Student: Which surface of the target does this binder cover?

Tutor: The target is a bacterial protein containing a resolvase/invertase-type recombinase catalytic domain. The 63-residue minibinder lays two helices across a largely hydrophobic patch of helix, strand and loop, bordered by charged residues. The structures and all effects on binding come from computational prediction, not measurement.

Student: The target sequence is: MRTKTVVIYARVSSIGDRQSTDRQVKDLTDYAVYQKMEVRKVFEEHISGAKKNDERPVLCEAIKYCKENRIDVLLVSELSRLGRNAFEVLASVKDLLDCGIHLYIQKEQFMLLDKEANHLCLLLS

The starting binder is: QPITIREMHDRFIDELEAELEALAAARGGSDSEEHAEEVFRRGIELAAGRLREYAEEVRRALQ

The predicted pose of the binder on its target:
Amino acid sequence: MRTKTVVIYARVSSIGDRQSTDRQVKDLTDYAVYQKMEVRKVFEEHISGAKKNDERPVLCEAIKYCKENRIDVLLVSELSRLGRNAFEVLASVKDLLDCGIHLYIQKEQFMLLDKEANHLCLLLS
Amino acid sequence: QPITIREMHDRFIDELEAELEALAAARGGSDSEEHAEEVFRRGIELAAGRLREYAEEVRRALQ
Repeated sequence: MRTKTVVIYARVSSIGDRQSTDRQVKDLTDYAVYQKMEVRKVFEEHISGAKKNDERPVLCEAIKYCKENRIDVLLVSELSRLGRNAFEVLASVKDLLDCGIHLYIQKEQFMLLDKEANHLCLLLS
Repeated sequence: QPITIREMHDRFIDELEAELEALAAARGGSDSEEHAEEVFRRGIELAAGRLREYAEEVRRALQ
């Protein structure tokens, strides 16, 4: 089995929470190392309180990077890091699944497989 | 009828979106920060549970 490649995405809502992104990155990096996965890039997003929080340019860049570099898994600490509300989170999840990128959510301890998970499409006659 | 993983995915996304919309509508009324945070929290909990169930469904379908 080849070494899986991963990208880490971490996010906080203010500058004062900088230690929180460092903790997220450390914990996810430790997970990747334990699973013998290669961390290709780390994306960190700090959302200013002076701007609307419905923009996620760094998350968009992370997803684009995963597509362009055929990354196997996106690692996040919690599902809520993918948006400011459940609809934004769902949109992010949909984008990842549509592009063949697995999603690992550390808090929930599960990995969501992409919709192109290897093997045959199920056909019922 | 045959159902592909892609079709399962599309149906799951539509269903979850509808459930989140129903949750938001049922919580209508207050515009307080506490209300908004509660709707967000419950929406995330709903999404996490349904995603866990869906991940298991996909794995079973691939076996």

What happens with Glu21→Asp + Leu62→Met in the binder?

Tutor: The pair is predicted to destabilize the complex, so the start remains the reference, our best design so far. There, Glu21 in the first helix rests against target Phe87, while Leu62 in the second grazes target Ala117 and Leu120. The candidate cannot be placed reliably, and neither mutation can be blamed individually.

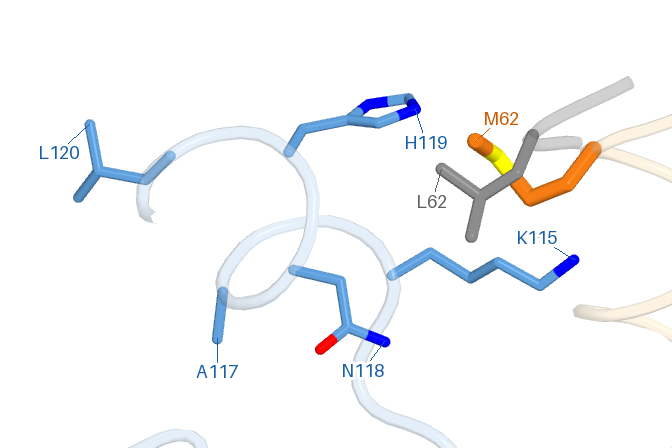
Leu62→Met near target Ala117 and Leu120, with the old side chain gray, the new one orange and target residues blue. These views use one predicted model apiece and draw its polar contacts as dashes; some don't hold up in repeat predictions, and the text doesn't count them.

Student: How about Pro2→Trp + Ile13→Tyr?

Tutor: Predicted stability is about the same, and the reference stays. Trp2 reaches target Cys121, Leu122 and Leu123, where proline had no lasting contact. Tyr13 keeps isoleucine's contacts with target Leu90 and Lys94 and adds Val93 and Leu97. Binder Asp10 also gains a salt bridge to target Lys115. These additions don't explain the unchanged result: touching more surface need not help.

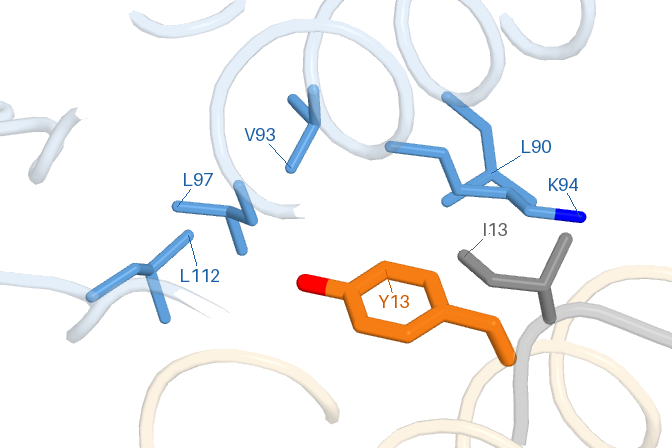
Ile13→Tyr with target Leu90, Val93, Lys94 and Leu97.

Student: And His9→Phe + Glu17→Thr?

Tutor: This candidate is predicted to be roughly neutral and is not kept. Phe9 retains histidine's contact with target Leu97 and adds Lys94. Thr17 only brushes target Phe87 and Leu90, which glutamate lay against. The mutations could each matter little, or could cancel out.

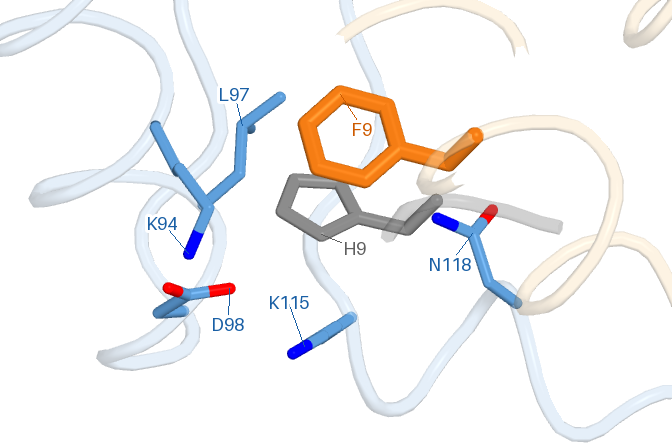
His9→Phe with target Lys94, Leu97 and Lys115.

Student: What does Ile3→Leu + Arg6→Ala do?

Tutor: It is predicted to stabilize the complex, and both mutations enter the reference. Loop position 3 has no persistent target contact with either residue. Arg6 had none either, but Ala6 sits against target Lys115, their backbones hydrogen-bonded, and binder Asp10 forms a salt bridge with that lysine. Removing a long, positive side chain plausibly lets the lysine approach, although the pairing prevents crediting alanine alone.

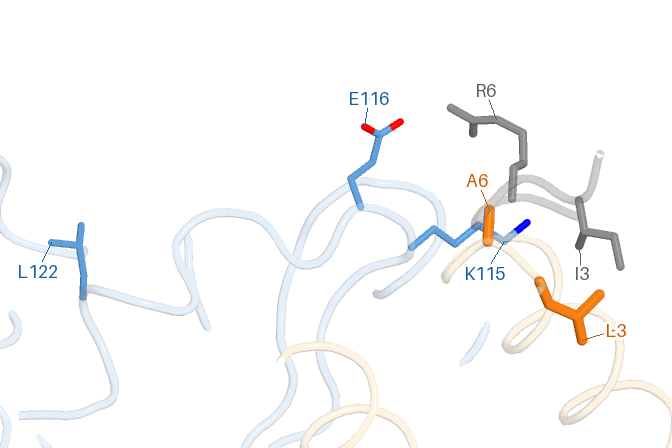
Arg6→Ala and Ile3→Leu with target Lys115, Glu116 and Leu122.

Student: From there, what about Ala48→Arg + Ala55→Met?

Tutor: Together they are predicted to destabilize the complex strongly. Arg48 adds a salt bridge to alanine's contact with target Glu108, but also approaches the positive Lys107. Met55 touches target Phe110 as alanine did, while binder Arg52 loses that ring. Repulsion or crowding along the second helix may outweigh the new bridge.

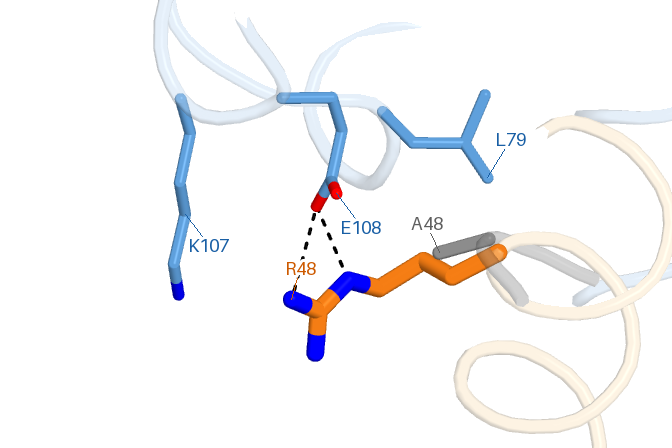
Ala48→Arg with target Leu79, Lys107 and Glu108.

Student: How does Leu62→Tyr fare?

Tutor: Tyrosine is predicted to destabilize the complex. In the current reference, Leu62 nestles against target Ala117 and Leu120, whereas Tyr62 keeps only Leu120. A flat ring may fit this spot less well than a branched aliphatic side chain.

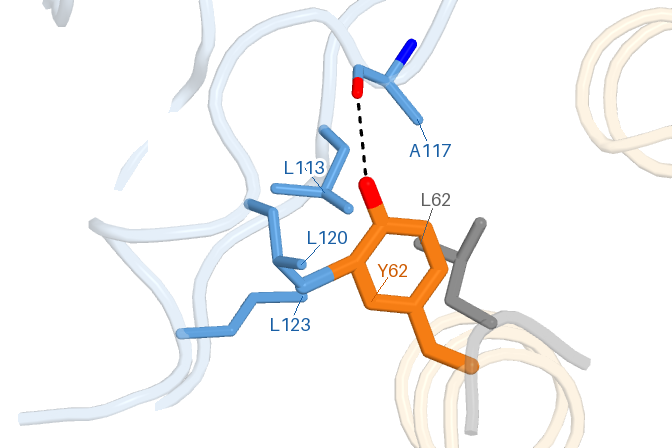
Leu62→Tyr with target Leu113, Ala117 and Leu120.

Student: What about Leu51→Glu?

Tutor: The prediction is a large destabilization. Leu51, in the second helix, lies against target Leu79, Phe110 and Leu112. With glutamate there is no dependable binding arrangement, so new contacts are unknown. The likely cost is stripping water from a charged group to place it among nonpolar side chains.

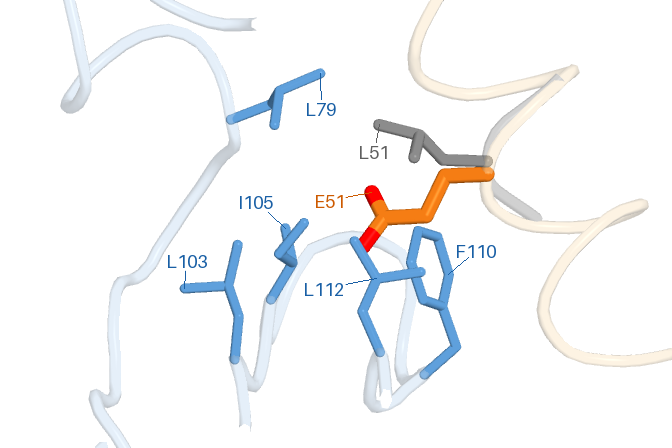
Leu51→Glu laid onto the reference's pose, with target Leu79, Phe110 and Leu112.

Student: And Leu62→Trp?

Tutor: It is predicted to destabilize the complex, so leucine stays. Trp62 keeps target Leu120 and reaches Leu124 but gives up Ala117, and binder Ile5 loses target Lys115. Both aromatic replacements forfeit Ala117, suggesting that shape matters more here than hydrophobic area.

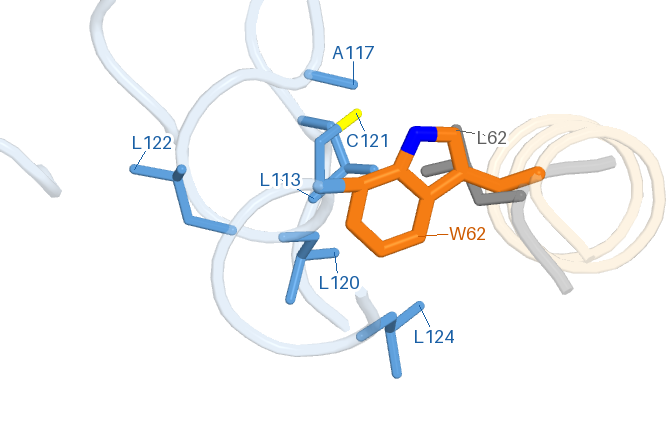
Leu62→Trp with target Ala117, Leu120 and Leu124.

Student: What does Glu17→Thr do by itself?

Tutor: It is predicted to stabilize the complex greatly, and this candidate becomes the reference. Glu17 pressed against target Phe87 and Leu90, while Thr17 just skims them, perhaps sparing that nonpolar patch an unpaired charge. Farther away, binder Ala55, Arg59 and Leu62 gain contacts with target Leu112, Leu122 and Asn118, respectively, although binder Phe40 loses target Ser80 and binder Leu51 loses target Leu112.

The same mutation was part of a neutral pair earlier. Phe9 may have offset it then, or its benefit may depend on the changes since made at positions 3 and 6.

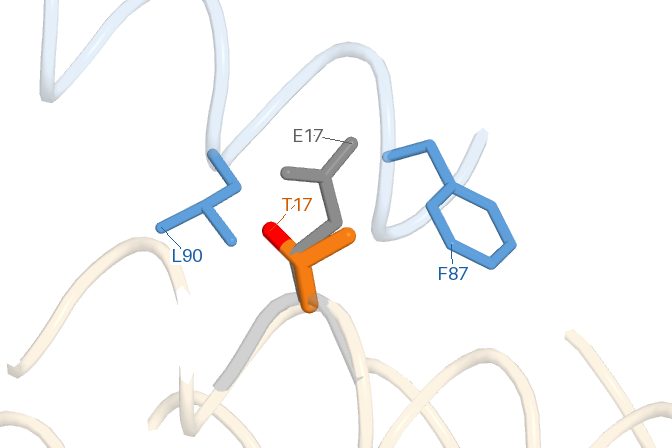
Glu17→Thr with target Phe87 and Leu90.

Student: How does Ala6→Gln + Leu51→Tyr compare with that?

Tutor: A sharp destabilization is predicted. Gln6 loses alanine's backbone hydrogen bond to target Lys115 and only brushes that residue and Asp98. Tyr51 keeps target Phe110 but trades Leu79 for Leu90, Val93 and Leu112. Binder His9 also loses a hydrogen bond to the backbone of target Leu113. Either larger side chain could be disturbing the fit.

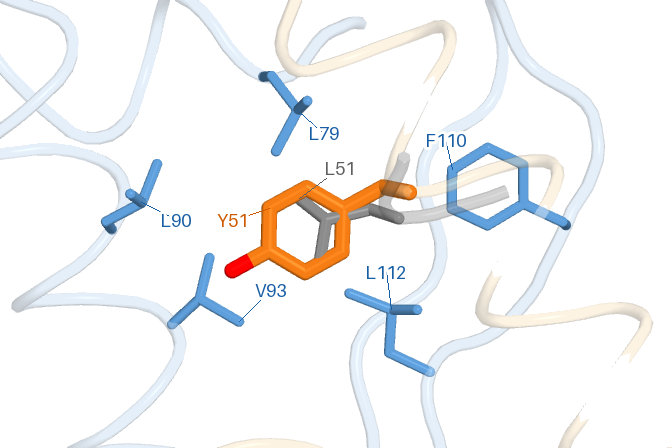
Leu51→Tyr with target Leu79, Leu90, Val93, Phe110 and Leu112.

Student: What comes of Ile5→Ala + Arg59→Glu?

Tutor: This pair is predicted to destabilize the complex severely. Ile5 leaned on target Lys115, whereas Ala5 meets His119. Arg59 touched target Leu122 and hydrogen-bonded to the backbone of Leu124, but Glu59 finds no lasting partner. Binder Ala6 and His9 also lose hydrogen bonds to target Lys115 and Leu113. Both helices seem to lose anchorage, though the mutations' shares are unresolved.

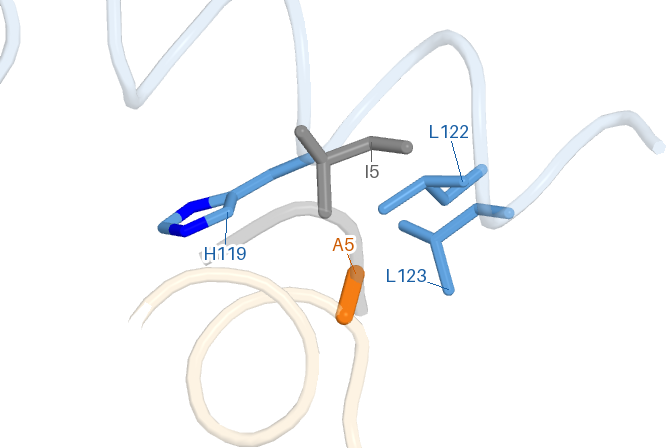
Ile5→Ala, with the old binder laid onto the new pose, near target His119, Leu122 and Leu123.

Student: And Asp14→Ala?

Tutor: The complex is predicted to be about as stable as before, and the reference keeps aspartate. Neither residue at this first-helix position engages the target consistently, which fits the lack of effect.

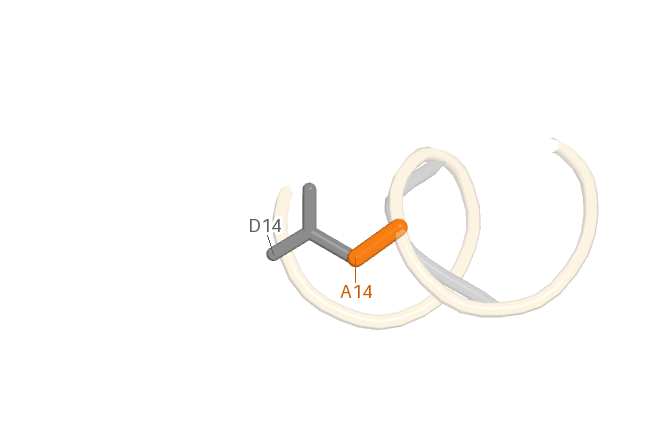
Asp14→Ala, with no target residue close enough to be drawn.

Student: What about Ala6→Glu?

Tutor: Glutamate is predicted to destabilize the complex greatly. It hardly reaches target Lys115 despite their opposite charges, and alanine's backbone hydrogen bond disappears, as does the bond from binder His9 to target Leu113. Arginine, glutamine and glutamate all lack alanine's bond, so a small side chain probably permits the close approach.

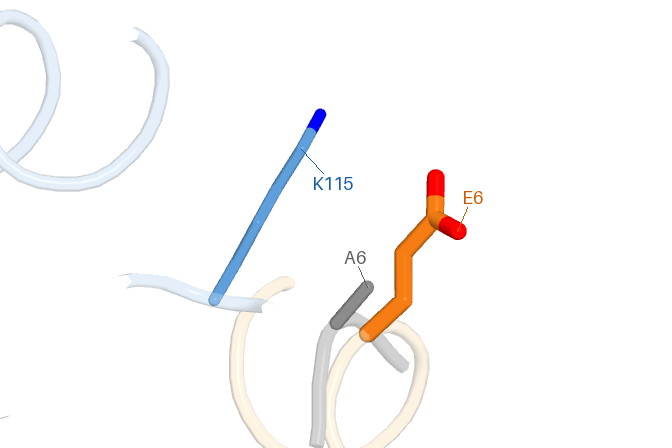
Ala6→Glu with target Lys115.

Student: How does Arg59→Ser turn out?

Tutor: It is predicted to destabilize the complex substantially. Serine replaces neither arginine's contact with target Leu122 nor its hydrogen bond to the Leu124 backbone, and binder Ala55 loses target Leu112. The position seems to need a long hydrogen-bond donor, which neither serine nor glutamate provides.

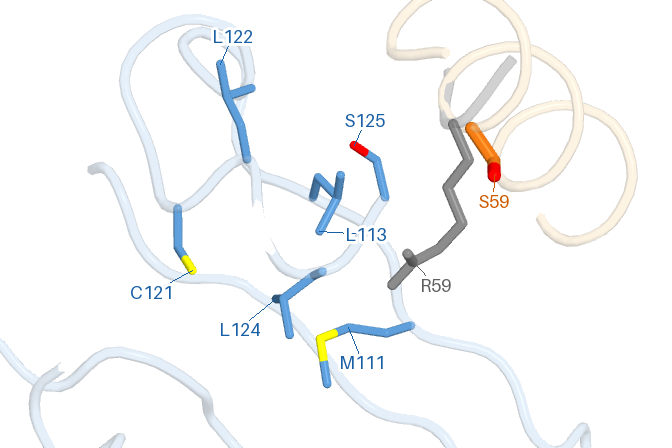
Arg59→Ser with target Leu122, Leu124 and Ser125.

Student: What happens with Leu20→Lys?

Tutor: Strong destabilization is the prediction. Leu20 covers target Ala86 and Phe87, while Lys20 merely grazes Phe87. The binder shifts, and its Ile5 and Ala6, far along the same helix, lose target Lys115. A charge on this hydrophobic patch apparently unsettles more than its own neighborhood.

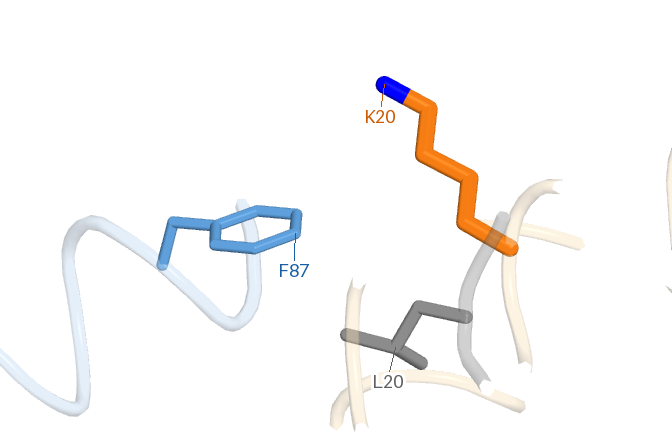
Leu20→Lys, with the old binder laid onto the new pose, beside target Phe87.

Student: And Ile5→Phe?

Tutor: Phenylalanine is predicted to destabilize the complex severely. It lies on target Glu116 and Ala117 instead of Lys115. On the binder's other helix, Tyr54 and Ala55 lose target Leu112, and Arg59 loses target Leu122. The ring may alter how the target's loop sits against both helices.

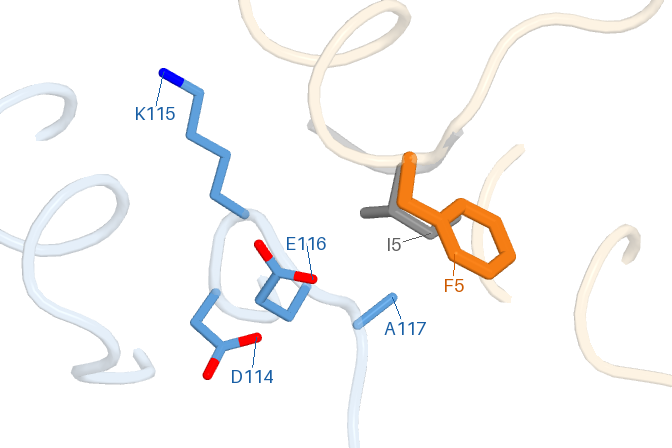
Ile5→Phe with target Lys115, Glu116 and Ala117.

Student: What about Ile5→Met?

Tutor: Here too, a large destabilization is predicted. Methionine exchanges the contact with target Lys115 for a glancing one with Ala117, and binder Arg59 again loses target Leu122. Alanine, phenylalanine and methionine all miss that lysine, suggesting that isoleucine's branched shape matters beyond its hydrophobicity.

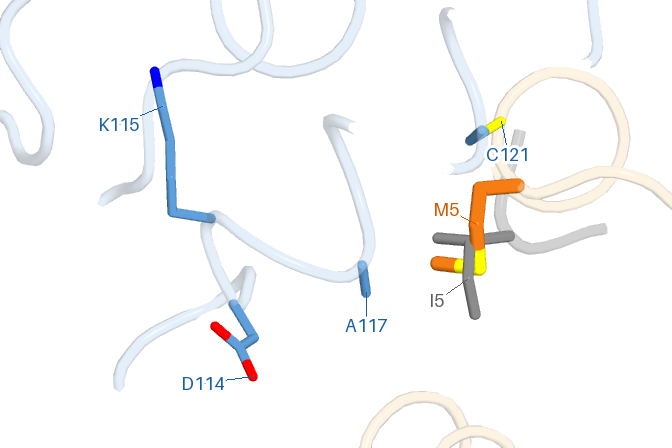
Ile5→Met with target Lys115, Ala117 and Cys121.

Student: How does His9→Trp do?

Tutor: It is predicted to destabilize the complex strongly. His9 touches target Leu97 and Lys115 and hydrogen-bonds to the backbones of Leu113 and Asp114. Trp9 lacks those bonds and lies on target Val93, Lys94 and Leu97. Binder Ile5 loses its contact with target Lys115, and binder Ala6 its hydrogen bond there. Histidine's compact, polar ring seems better suited to this loop. Phenylalanine appeared tolerated earlier, but alongside Thr17 and against a reference without those bonds.

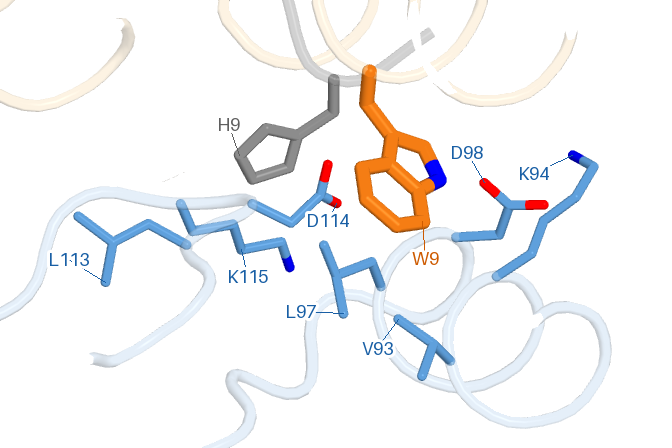
His9→Trp with target Val93, Lys94, Leu97, Leu113, Asp114 and Lys115.

Student: Which design comes out best overall?

Tutor: The one carrying Ile3→Leu + Arg6→Ala + Glu17→Thr, predicted to form a far more stable complex than the start, with a confidently modelled interface. Its sequence is: QPLTIAEMHDRFIDELTAELEALAAARGGSDSEEHAEEVFRRGIELAAGRLREYAEEVRRALQ

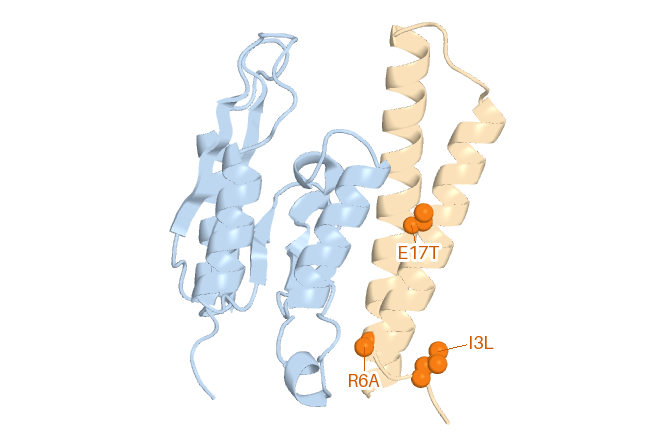
The whole final complex, with the target pale blue, the binder pale orange and the side chains that differ from the start as orange spheres.

Student: So what does this target want from a binder?

Tutor: The predictions favor a hydrophobic center. Binder Ile13, Leu16, Leu20 and Ile44 cover the target helix from Ala86 to Lys94, while binder Leu51, Tyr54 and Ala55 cover the strand bearing Phe110 and Leu112. Support is most direct for leucine at 20 and 51, and the others rest mainly on modelled contacts. Beside target Phe87, a small, neutral threonine at binder position 17 is favored over glutamate.

Along the target's loop from Leu113 to Leu124, the predictions favor specific binder shapes: branched isoleucine at 5, small alanine at 6, hydrogen-bonding histidine at 9, long arginine at 59 and leucine at 62. They disfavor charges like those tried at 20 and 51, long side chains at 6, a shortened side chain at 59, and bulky aromatics at 5, 9 and 62.